# Side-chain requirements of a nanobody interface with a plasmid stabilization protein

The target was a plasmid stabilization protein from the Parcubacteria group, with the sequence: MAKYIVLTTSLFDREAGKLAKFHRNITDVLSSVIFVLENDPFNNSRHYDIRKLESVKHGEGQFRIRLGQWRIRYDVEDDKVILYSFRDRKEGY

The starting binder was a 124-residue nanobody (VHH), with the sequence: QVQLVESGGGLVQAGGSLKVSCAASGRFSVAVYKAWFRQAPGKEREFVSGIDLSGITKYADSVKGRFTISRDNTKNTVSLQMDSLKPEDTAVYYCAARSSSNLRVPIPEKYDYWGQGTQVTVSS

The predicted pose of the binder on its target:
Amino acid sequence: MAKYIVLTTSLFDREAGKLAKFHRNITDVLSSVIFVLENDPFNNSRHYDIRKLESVKHGEGQFRIRLGQWRIRYDVEDDKVILYSFRDRKEGY
Amino acid sequence: QVQLVESGGGLVQAGGSLKVSCAASGRFSVAVYKAWFRQAPGKEREFVSGIDLSGITKYADSVKGRFTISRDNTKNTVSLQMDSLKPEDTAVYYCAARSSSNLRVPIPEKYDYWGQGTQVTVSS
């Protein structure tokens, strides 16, 4: 059983939907990220490219995971991981 | 907390059409995969159709060519257009969502969130 429940915001869903129009692999990317974050959102294993962004407040997506060209911002609230944004590398964080 | 709410059910004559819709209410939604299941009296809940975030769909054989699933990620809604309805389509239709890993399987136990259901009745 996963330790965390991964949820999305309406902003995340809109961004993911836009990317899906132009990139056939978006579902696979997101599934891979969800698998990581439902088990190890703080990167305790040190296996993942996860960084806490110093200039961002909790509730605004303090954490960022990179998977290839893709960047997802999230926060952790109790047993929940909340996904805020889904961006291509060229668009920034 | 995620809340799924179905709408659009009702009574329709055989050969007719209905559209059922599912919306996530509240601040949060559920990620990758959303589906419709249905349950007739005395029957097990069965998979009807599913759609992922990219718009890739899956249909049960019994509804292929008659039902069309769609999603609007801006409104966080998923809809099921049901055409050429038959009496055997009579059931409570449930919206379901899965927040973890990429299984697109027709197994109710793999879905984490469920609506309360909407009744669809097809009379002959």

The site comprised a strand of the target around I5 to T8, strand residues E77, K80 and I82, and helical surfaces between S10 and E38. Initially, the binder's CDR1 loop lay along the strand, while CDR2 met target A16 and T27. Numbering is sequential along each chain rather than by an antibody scheme.

All structures and effects described here were computed, and none was confirmed by experiment. Each candidate carried mutations in the binder and was compared with the baseline, the best design up to that point.

## The three binding loops

Introducing L53A into the binder lowered its predicted affinity. The CDR2 leucine had rested against target A16, and with alanine the complex could not be modelled reliably. The starting arrangement may have depended on that hydrophobic contact. Leucine was retained.

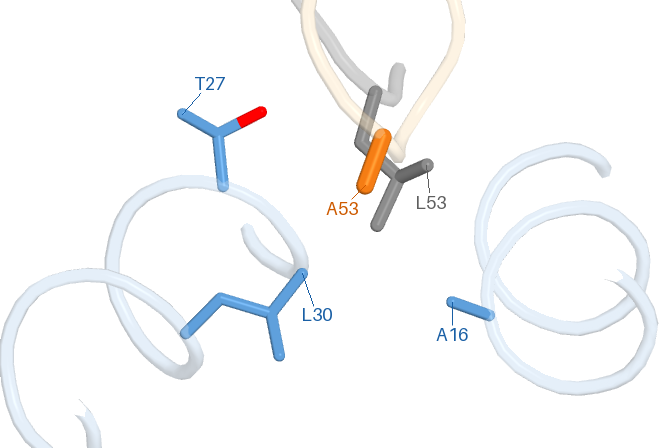
L53A beside target A16, T27 and L30, with the old side chain in gray, the new one in orange and target residues in blue. In every panel, a dashed line is a polar contact in that particular model; the text follows the consensus of the predictions, so the two can differ.

With V30A, predicted binding stayed about where it was. Valine and alanine at this CDR1 position both only grazed target T8, suggesting that the side chain contributed little. Binder S29 gained a hydrogen bond to T8, but the baseline was unchanged.

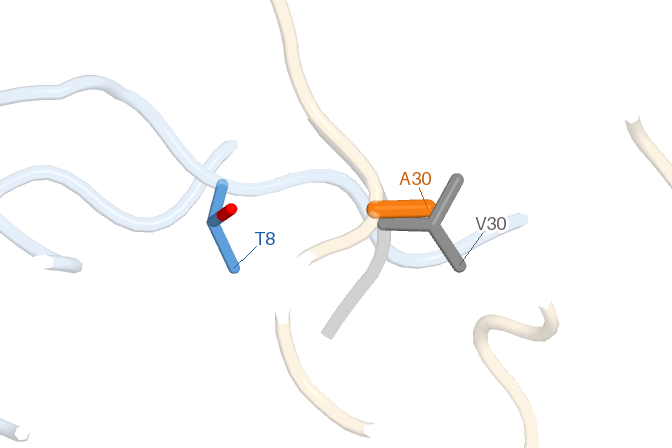
V30A next to target T8.

For F28Y, V30P, A31R and L103G together, the prediction was that binding was down. Binder F28 had lain against target L7 and I82, V30 and A31 had brushed target T8, and L103 in CDR3 had no consistent partner. The candidate had no dependable placement and was discarded. Proline removes a backbone hydrogen-bond donor and arginine adds bulk and charge, but no mutation could be singled out.

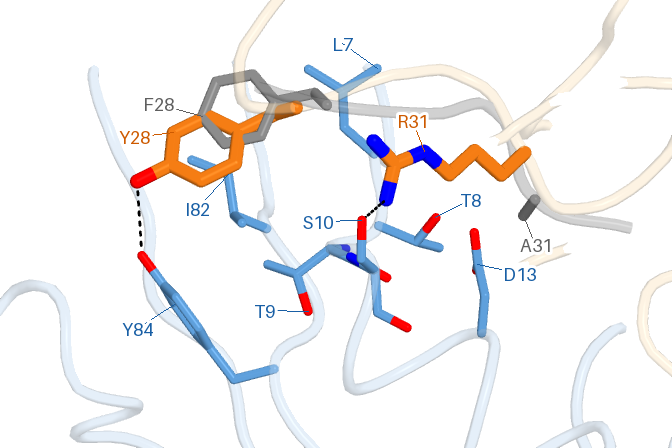
F28Y and A31R among target L7, T8, D13 and I82.

L53P with N102Q yielded a binder predicted to grip the target less firmly than the baseline. Binder N102 had made no lasting contact, whereas L53 had met target A16. As with alanine at position 53, the binding geometry became uncertain, which pointed tentatively to the loss of leucine. Neither mutation was kept.

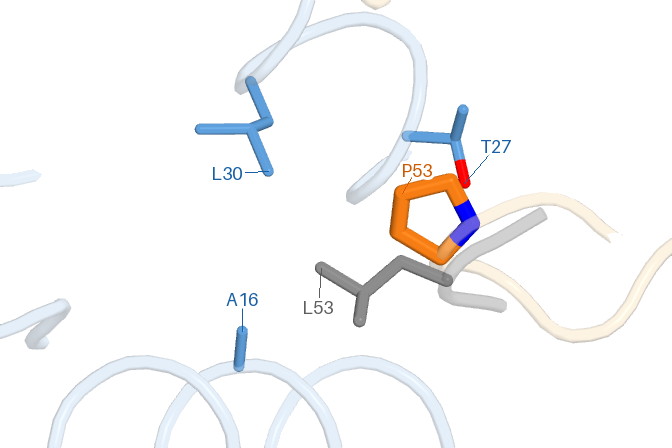
L53P near target A16, T27 and L30, with the variant laid onto the earlier design's pose.

N102G made predicted binding essentially no different. The asparagine had not engaged the target, and glycine came only marginally close to target S31. This CDR3 side chain appeared dispensable, and the baseline stood.

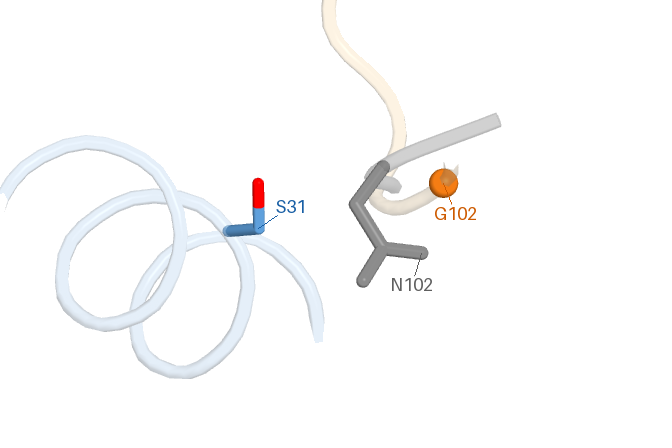
N102G near target S31.

## The strand edge and the surface around target T27

Introducing S29G, A31P, S54A and V105A raised predicted affinity, and this candidate became the baseline. The backbone hydrogen bonding to target T8 passed from binder residue 29 to V30, and the new P31 settled against target L7. Binder F28 left L7 and gained target E77 and K80, while V32 lost target L30. CDR1 thus seemed to have shifted along the strand, perhaps aided by flexible glycine and rigid proline.

In CDR2, replacing serine at 54 exchanged hydrogen bonds to target T27 for a nonpolar contact with target I26. Position 105 remained uninvolved. The gain could be assigned only to the set as a whole.

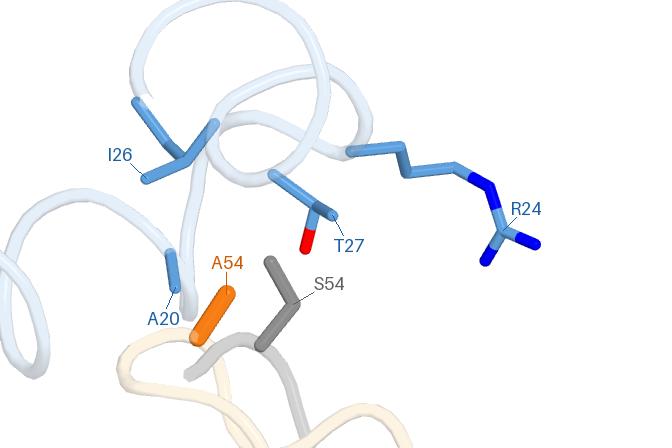
S54A beside target A20, R24, I26 and T27.

When it came to V30F with A54I, predicted binding got much worse. Binder V30 had been hydrogen-bonded to target T8 through its backbone, and A54 had fitted against target I26. Both replacements were bulkier, and no trustworthy complex emerged. Crowding at either position was plausible, and both were rejected.

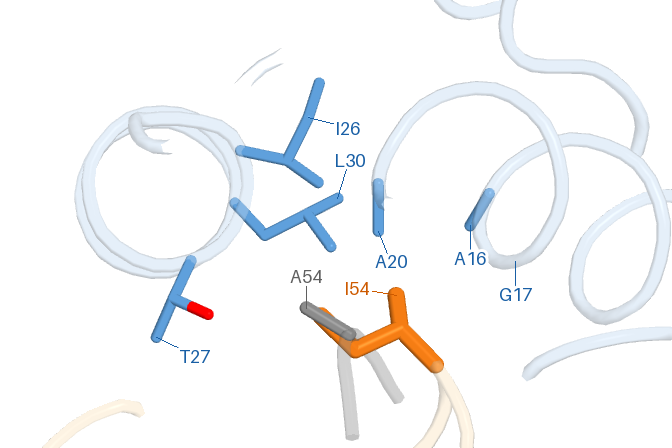
A54I among target A16, A20, I26, T27 and L30.

The prediction for D52N was that binding was down. The CDR2 aspartate had both hydrogen-bonded to target T27 and lain closely against it, whereas asparagine preserved only the hydrogen bond. A carboxylate generally accepts a bond from a hydroxyl more strongly than an amide does, which may explain the difference. D52 was retained.

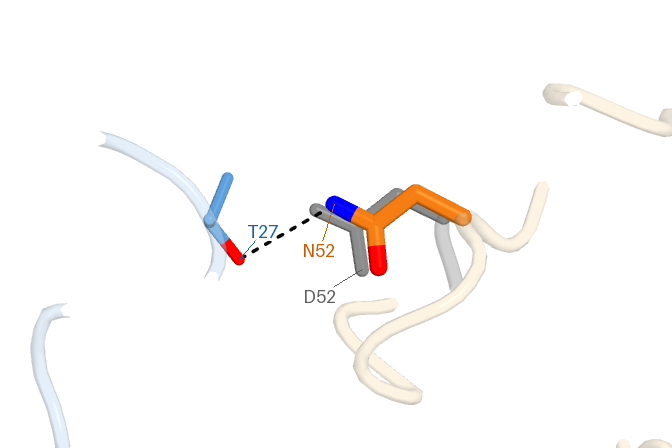
D52N beside target T27.

## The margins of CDR3 and CDR1

S100L yielded a binder expected to grip the target far less firmly. The CDR3 serine had sat at the fringe of target I34 and E38, and with leucine the binder could not be placed with confidence. A larger nonpolar group may have lacked room or been unsuited to the nearby glutamate. Serine stayed.

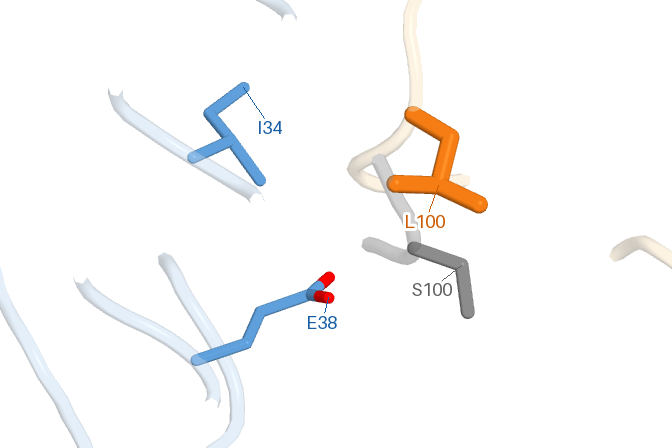
S100L near target I34 and E38.

R27Q made no appreciable difference to predicted binding. Neither side chain at this CDR1 position engaged the target consistently, so the positive charge appeared unimportant. The mutation was not adopted.

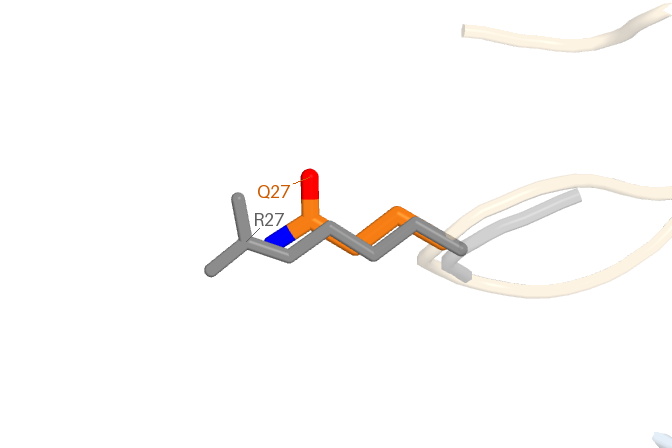
R27Q, with no target residue close enough to be drawn.

## The face around target D13 and L30

Introducing L53A into the current baseline raised its predicted affinity, and the mutation was carried forward. Leucine had by now been lying against target F12, D13 and L30 rather than A16. Alanine touched these only lightly, along with target T8, A16 and G17. Around it, binder V32 regained target L30, A54 reached target A16, and framework R71 formed a hydrogen bond to the backbone of target D13, although framework N73 lost its contact with D13.

The same mutation had been unfavorable in the starting design. A reasonable inference was that leucine supported the original arrangement but, after the rearrangement, held its neighbors away from the target.

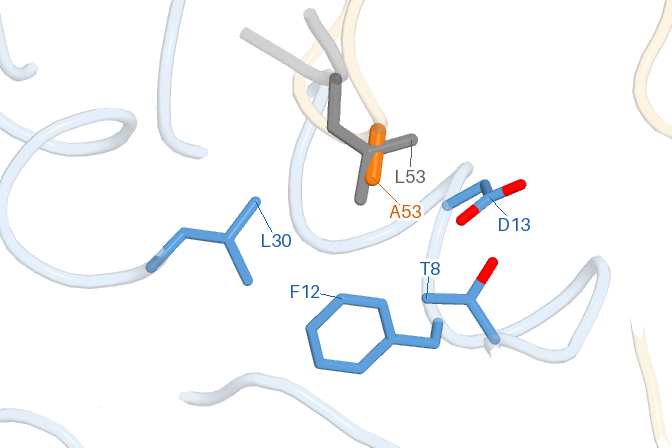
L53A among target T8, F12, D13 and L30.

With V32Q, predicted binding got better, giving a new baseline. The CDR1 valine had contacted target V6, L30 and I34, while glutamine kept I34 and reached target T8. Binder R71 exchanged its bond to the backbone of target D13 for a salt bridge with the side chain, and N73 returned to D13 and hydrogen-bonded to its backbone. These polar gains probably outweighed the lost contacts, which included binder A54 with target A16 and binder S101 with target I34.

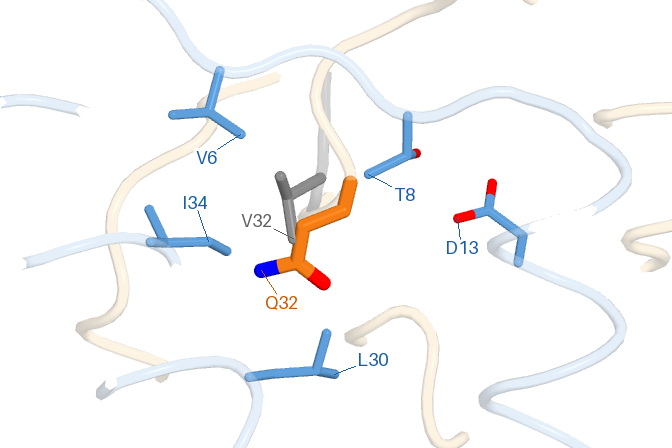
V32Q among target V6, T8, D13, L30 and I34.

## Loop residues along target I5 to T8

For S99Y, predicted binding was sharply down. The CDR3 serine had nestled against target V6, and the tyrosine variant gave no reliable structure of the complex. An aromatic ring was probably too large for a position so near the strand. S99 was kept.

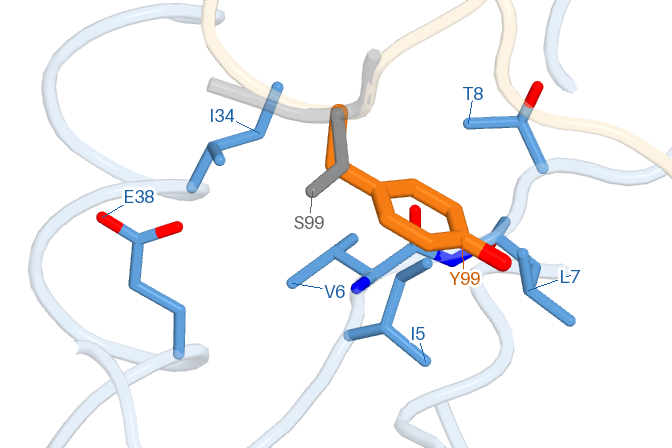
S99Y near target I5 to T8, I34 and E38, with the variant laid onto the earlier design's pose.

Q32K yielded a binder predicted to hold the target far less firmly. Glutamine had lain between target T8 and I34, and with lysine the placement became uncertain. Since valine and glutamine had both been accommodated, a charge in this largely nonpolar setting was the likely difficulty. Glutamine remained.

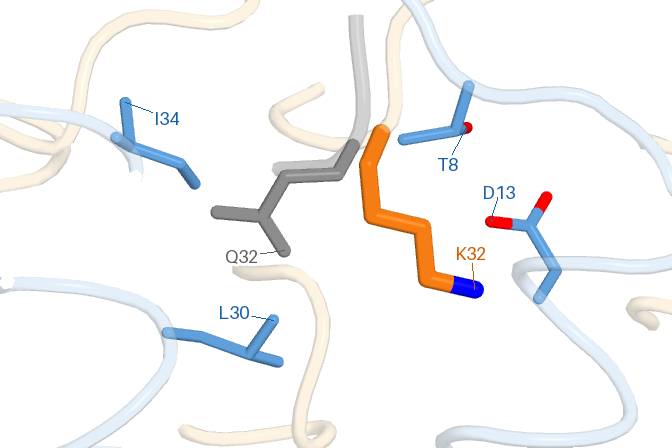
Q32K among target T8, D13, L30 and I34.

P31G made predicted binding much weaker. The proline ring had rested on target L7, and the glycine variant found no well-defined position on the target. Glycine offers no equivalent surface and may also have loosened the backbone beside binder V30. Proline was retained.

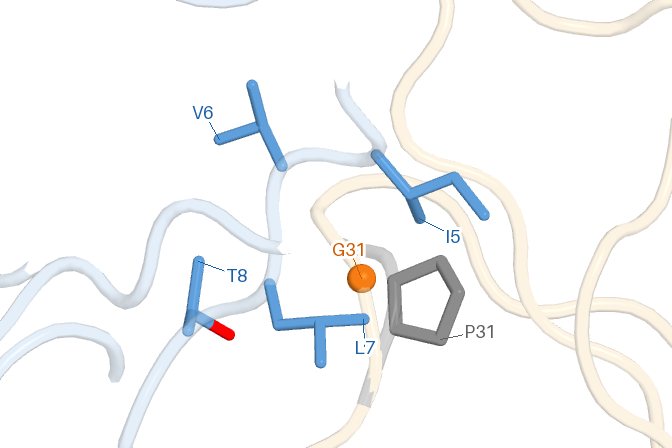
P31G alongside target I5, V6, L7 and T8.

## The loop periphery and the strand and helix contacts

Introducing T57A and R104K raised predicted affinity, and both entered the baseline. Neither position, in CDR2 and CDR3 respectively, touched the target consistently before or after. The contacts did not explain the gain, and the two effects were not separated.

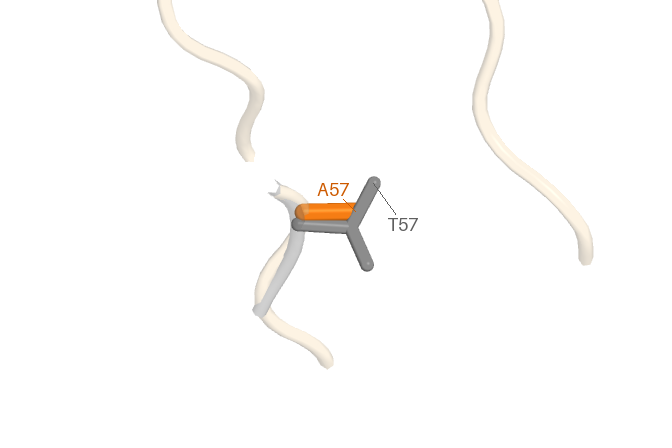
T57A, with no target residue near enough to be shown.

In the case of S99K, predicted binding got much worse. Serine had sat against target V6 and hydrogen-bonded to its backbone, whereas lysine lost both interactions and lay against target I5. New contacts from binder F28 to target K80, and from binder S101 to target I34 and E38, did not compensate. Together with the tyrosine result, this suggested a need for a small side chain at 99, and serine stayed.

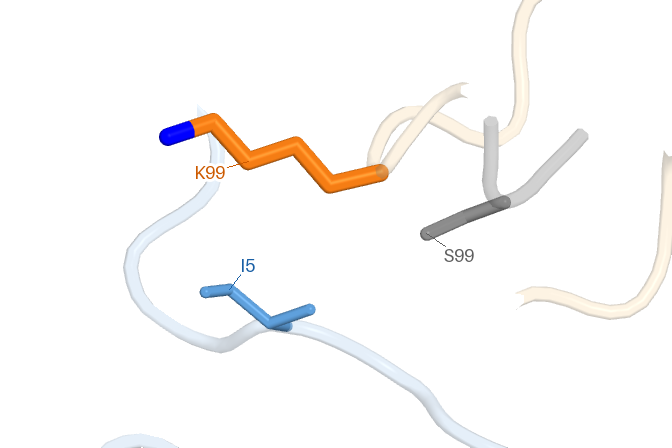
S99K beside target I5, with the old binder laid onto the new pose.

The prediction for P31F with S101I was that binding was far down. Binder P31 had contacted target L7, while S101 had only skimmed target T27 and S31. The candidate could not be positioned reliably and was discarded. Loss of proline would agree with the glycine result, although added bulk at either position could have contributed.

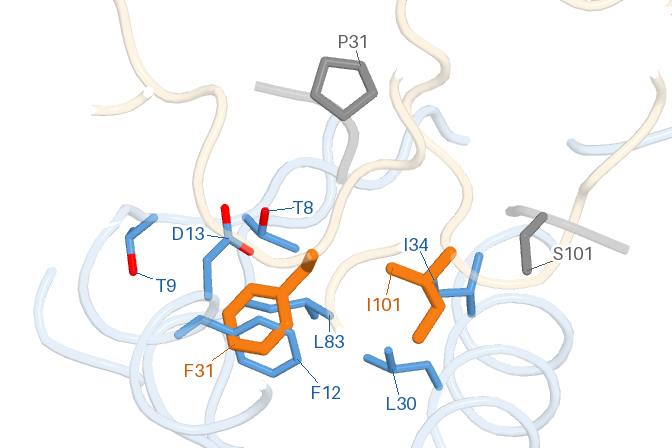
P31F and S101I with target T8, F12, D13, L30 and I34, the variant laid onto the earlier design's pose.

G29S, A53L, A54S and D112S together yielded a binder expected to grip the target far less firmly, and the baseline stood. The first three restored starting residues. Binder S29 took back the backbone bond to target T8 from V30, and F28 left target E77 for L7 and T9. Binder L53 returned to target A16 in place of alanine's contact with D13, and residue 54 moved from target I26 to A20. In CDR3, residue 112 lost a slight contact with target I5, while binder V2 gained target L7. The interface appeared to have slipped back toward its starting arrangement, though no single mutation could be blamed.

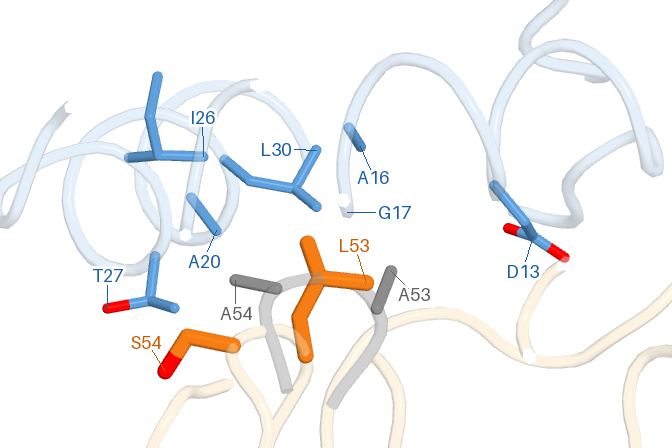
A53L and A54S among target D13, A16, A20, I26, T27 and L30.

## The complete interface

The best design carried S29G, A31P, V32Q, L53A, S54A, T57A, R104K and V105A. It was predicted to bind far better than the starting nanobody, with a confidently modelled interface.

Its sequence was: QVQLVESGGGLVQAGGSLKVSCAASGRFGVPQYKAWFRQAPGKEREFVSGIDAAGIAKYADSVKGRFTISRDNTKNTVSLQMDSLKPEDTAVYYCAARSSSNLKAPIPEKYDYWGQGTQVTVSS

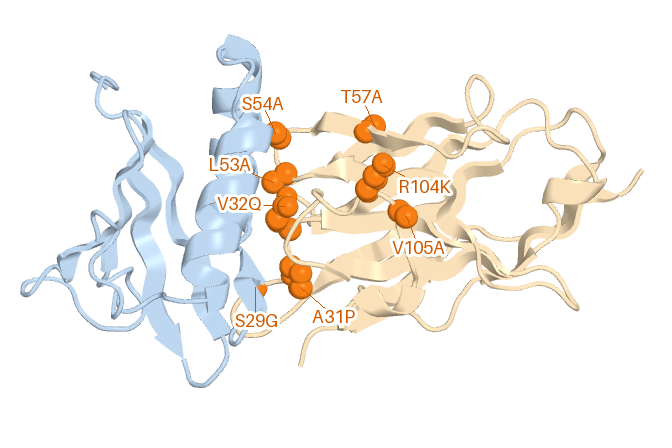
The whole final complex, with the target in pale blue, the binder in pale orange and side chains that differ from the start as orange spheres.

Along the target's strands, the predictions favored backbone pairing of binder V30 with target T8, supported by proline at 31 against target L7 and phenylalanine at 28 against target E77 and I82. They also favored a small serine at binder 99, bonded to the backbone of target V6, and neutral glutamine at 32 between target T8 and I34.

On the helices, they favored aspartate at binder 52 for target T27 and alanine at 54 against target I26. Alanine was preferred at 53 only after the interface had rearranged. These residues accompanied a close approach of framework R71 and N73 to target D13.

The predictions argued against large side chains at binder 99 and 100, lysine at 32, asparagine at 52 and loss of proline at 31. Added bulk at 30, 54 and 101 was also suspect, though tested only in combinations. Overall, the modelled target favored compact loop residues that let the binder's backbone and polar groups reach their partners.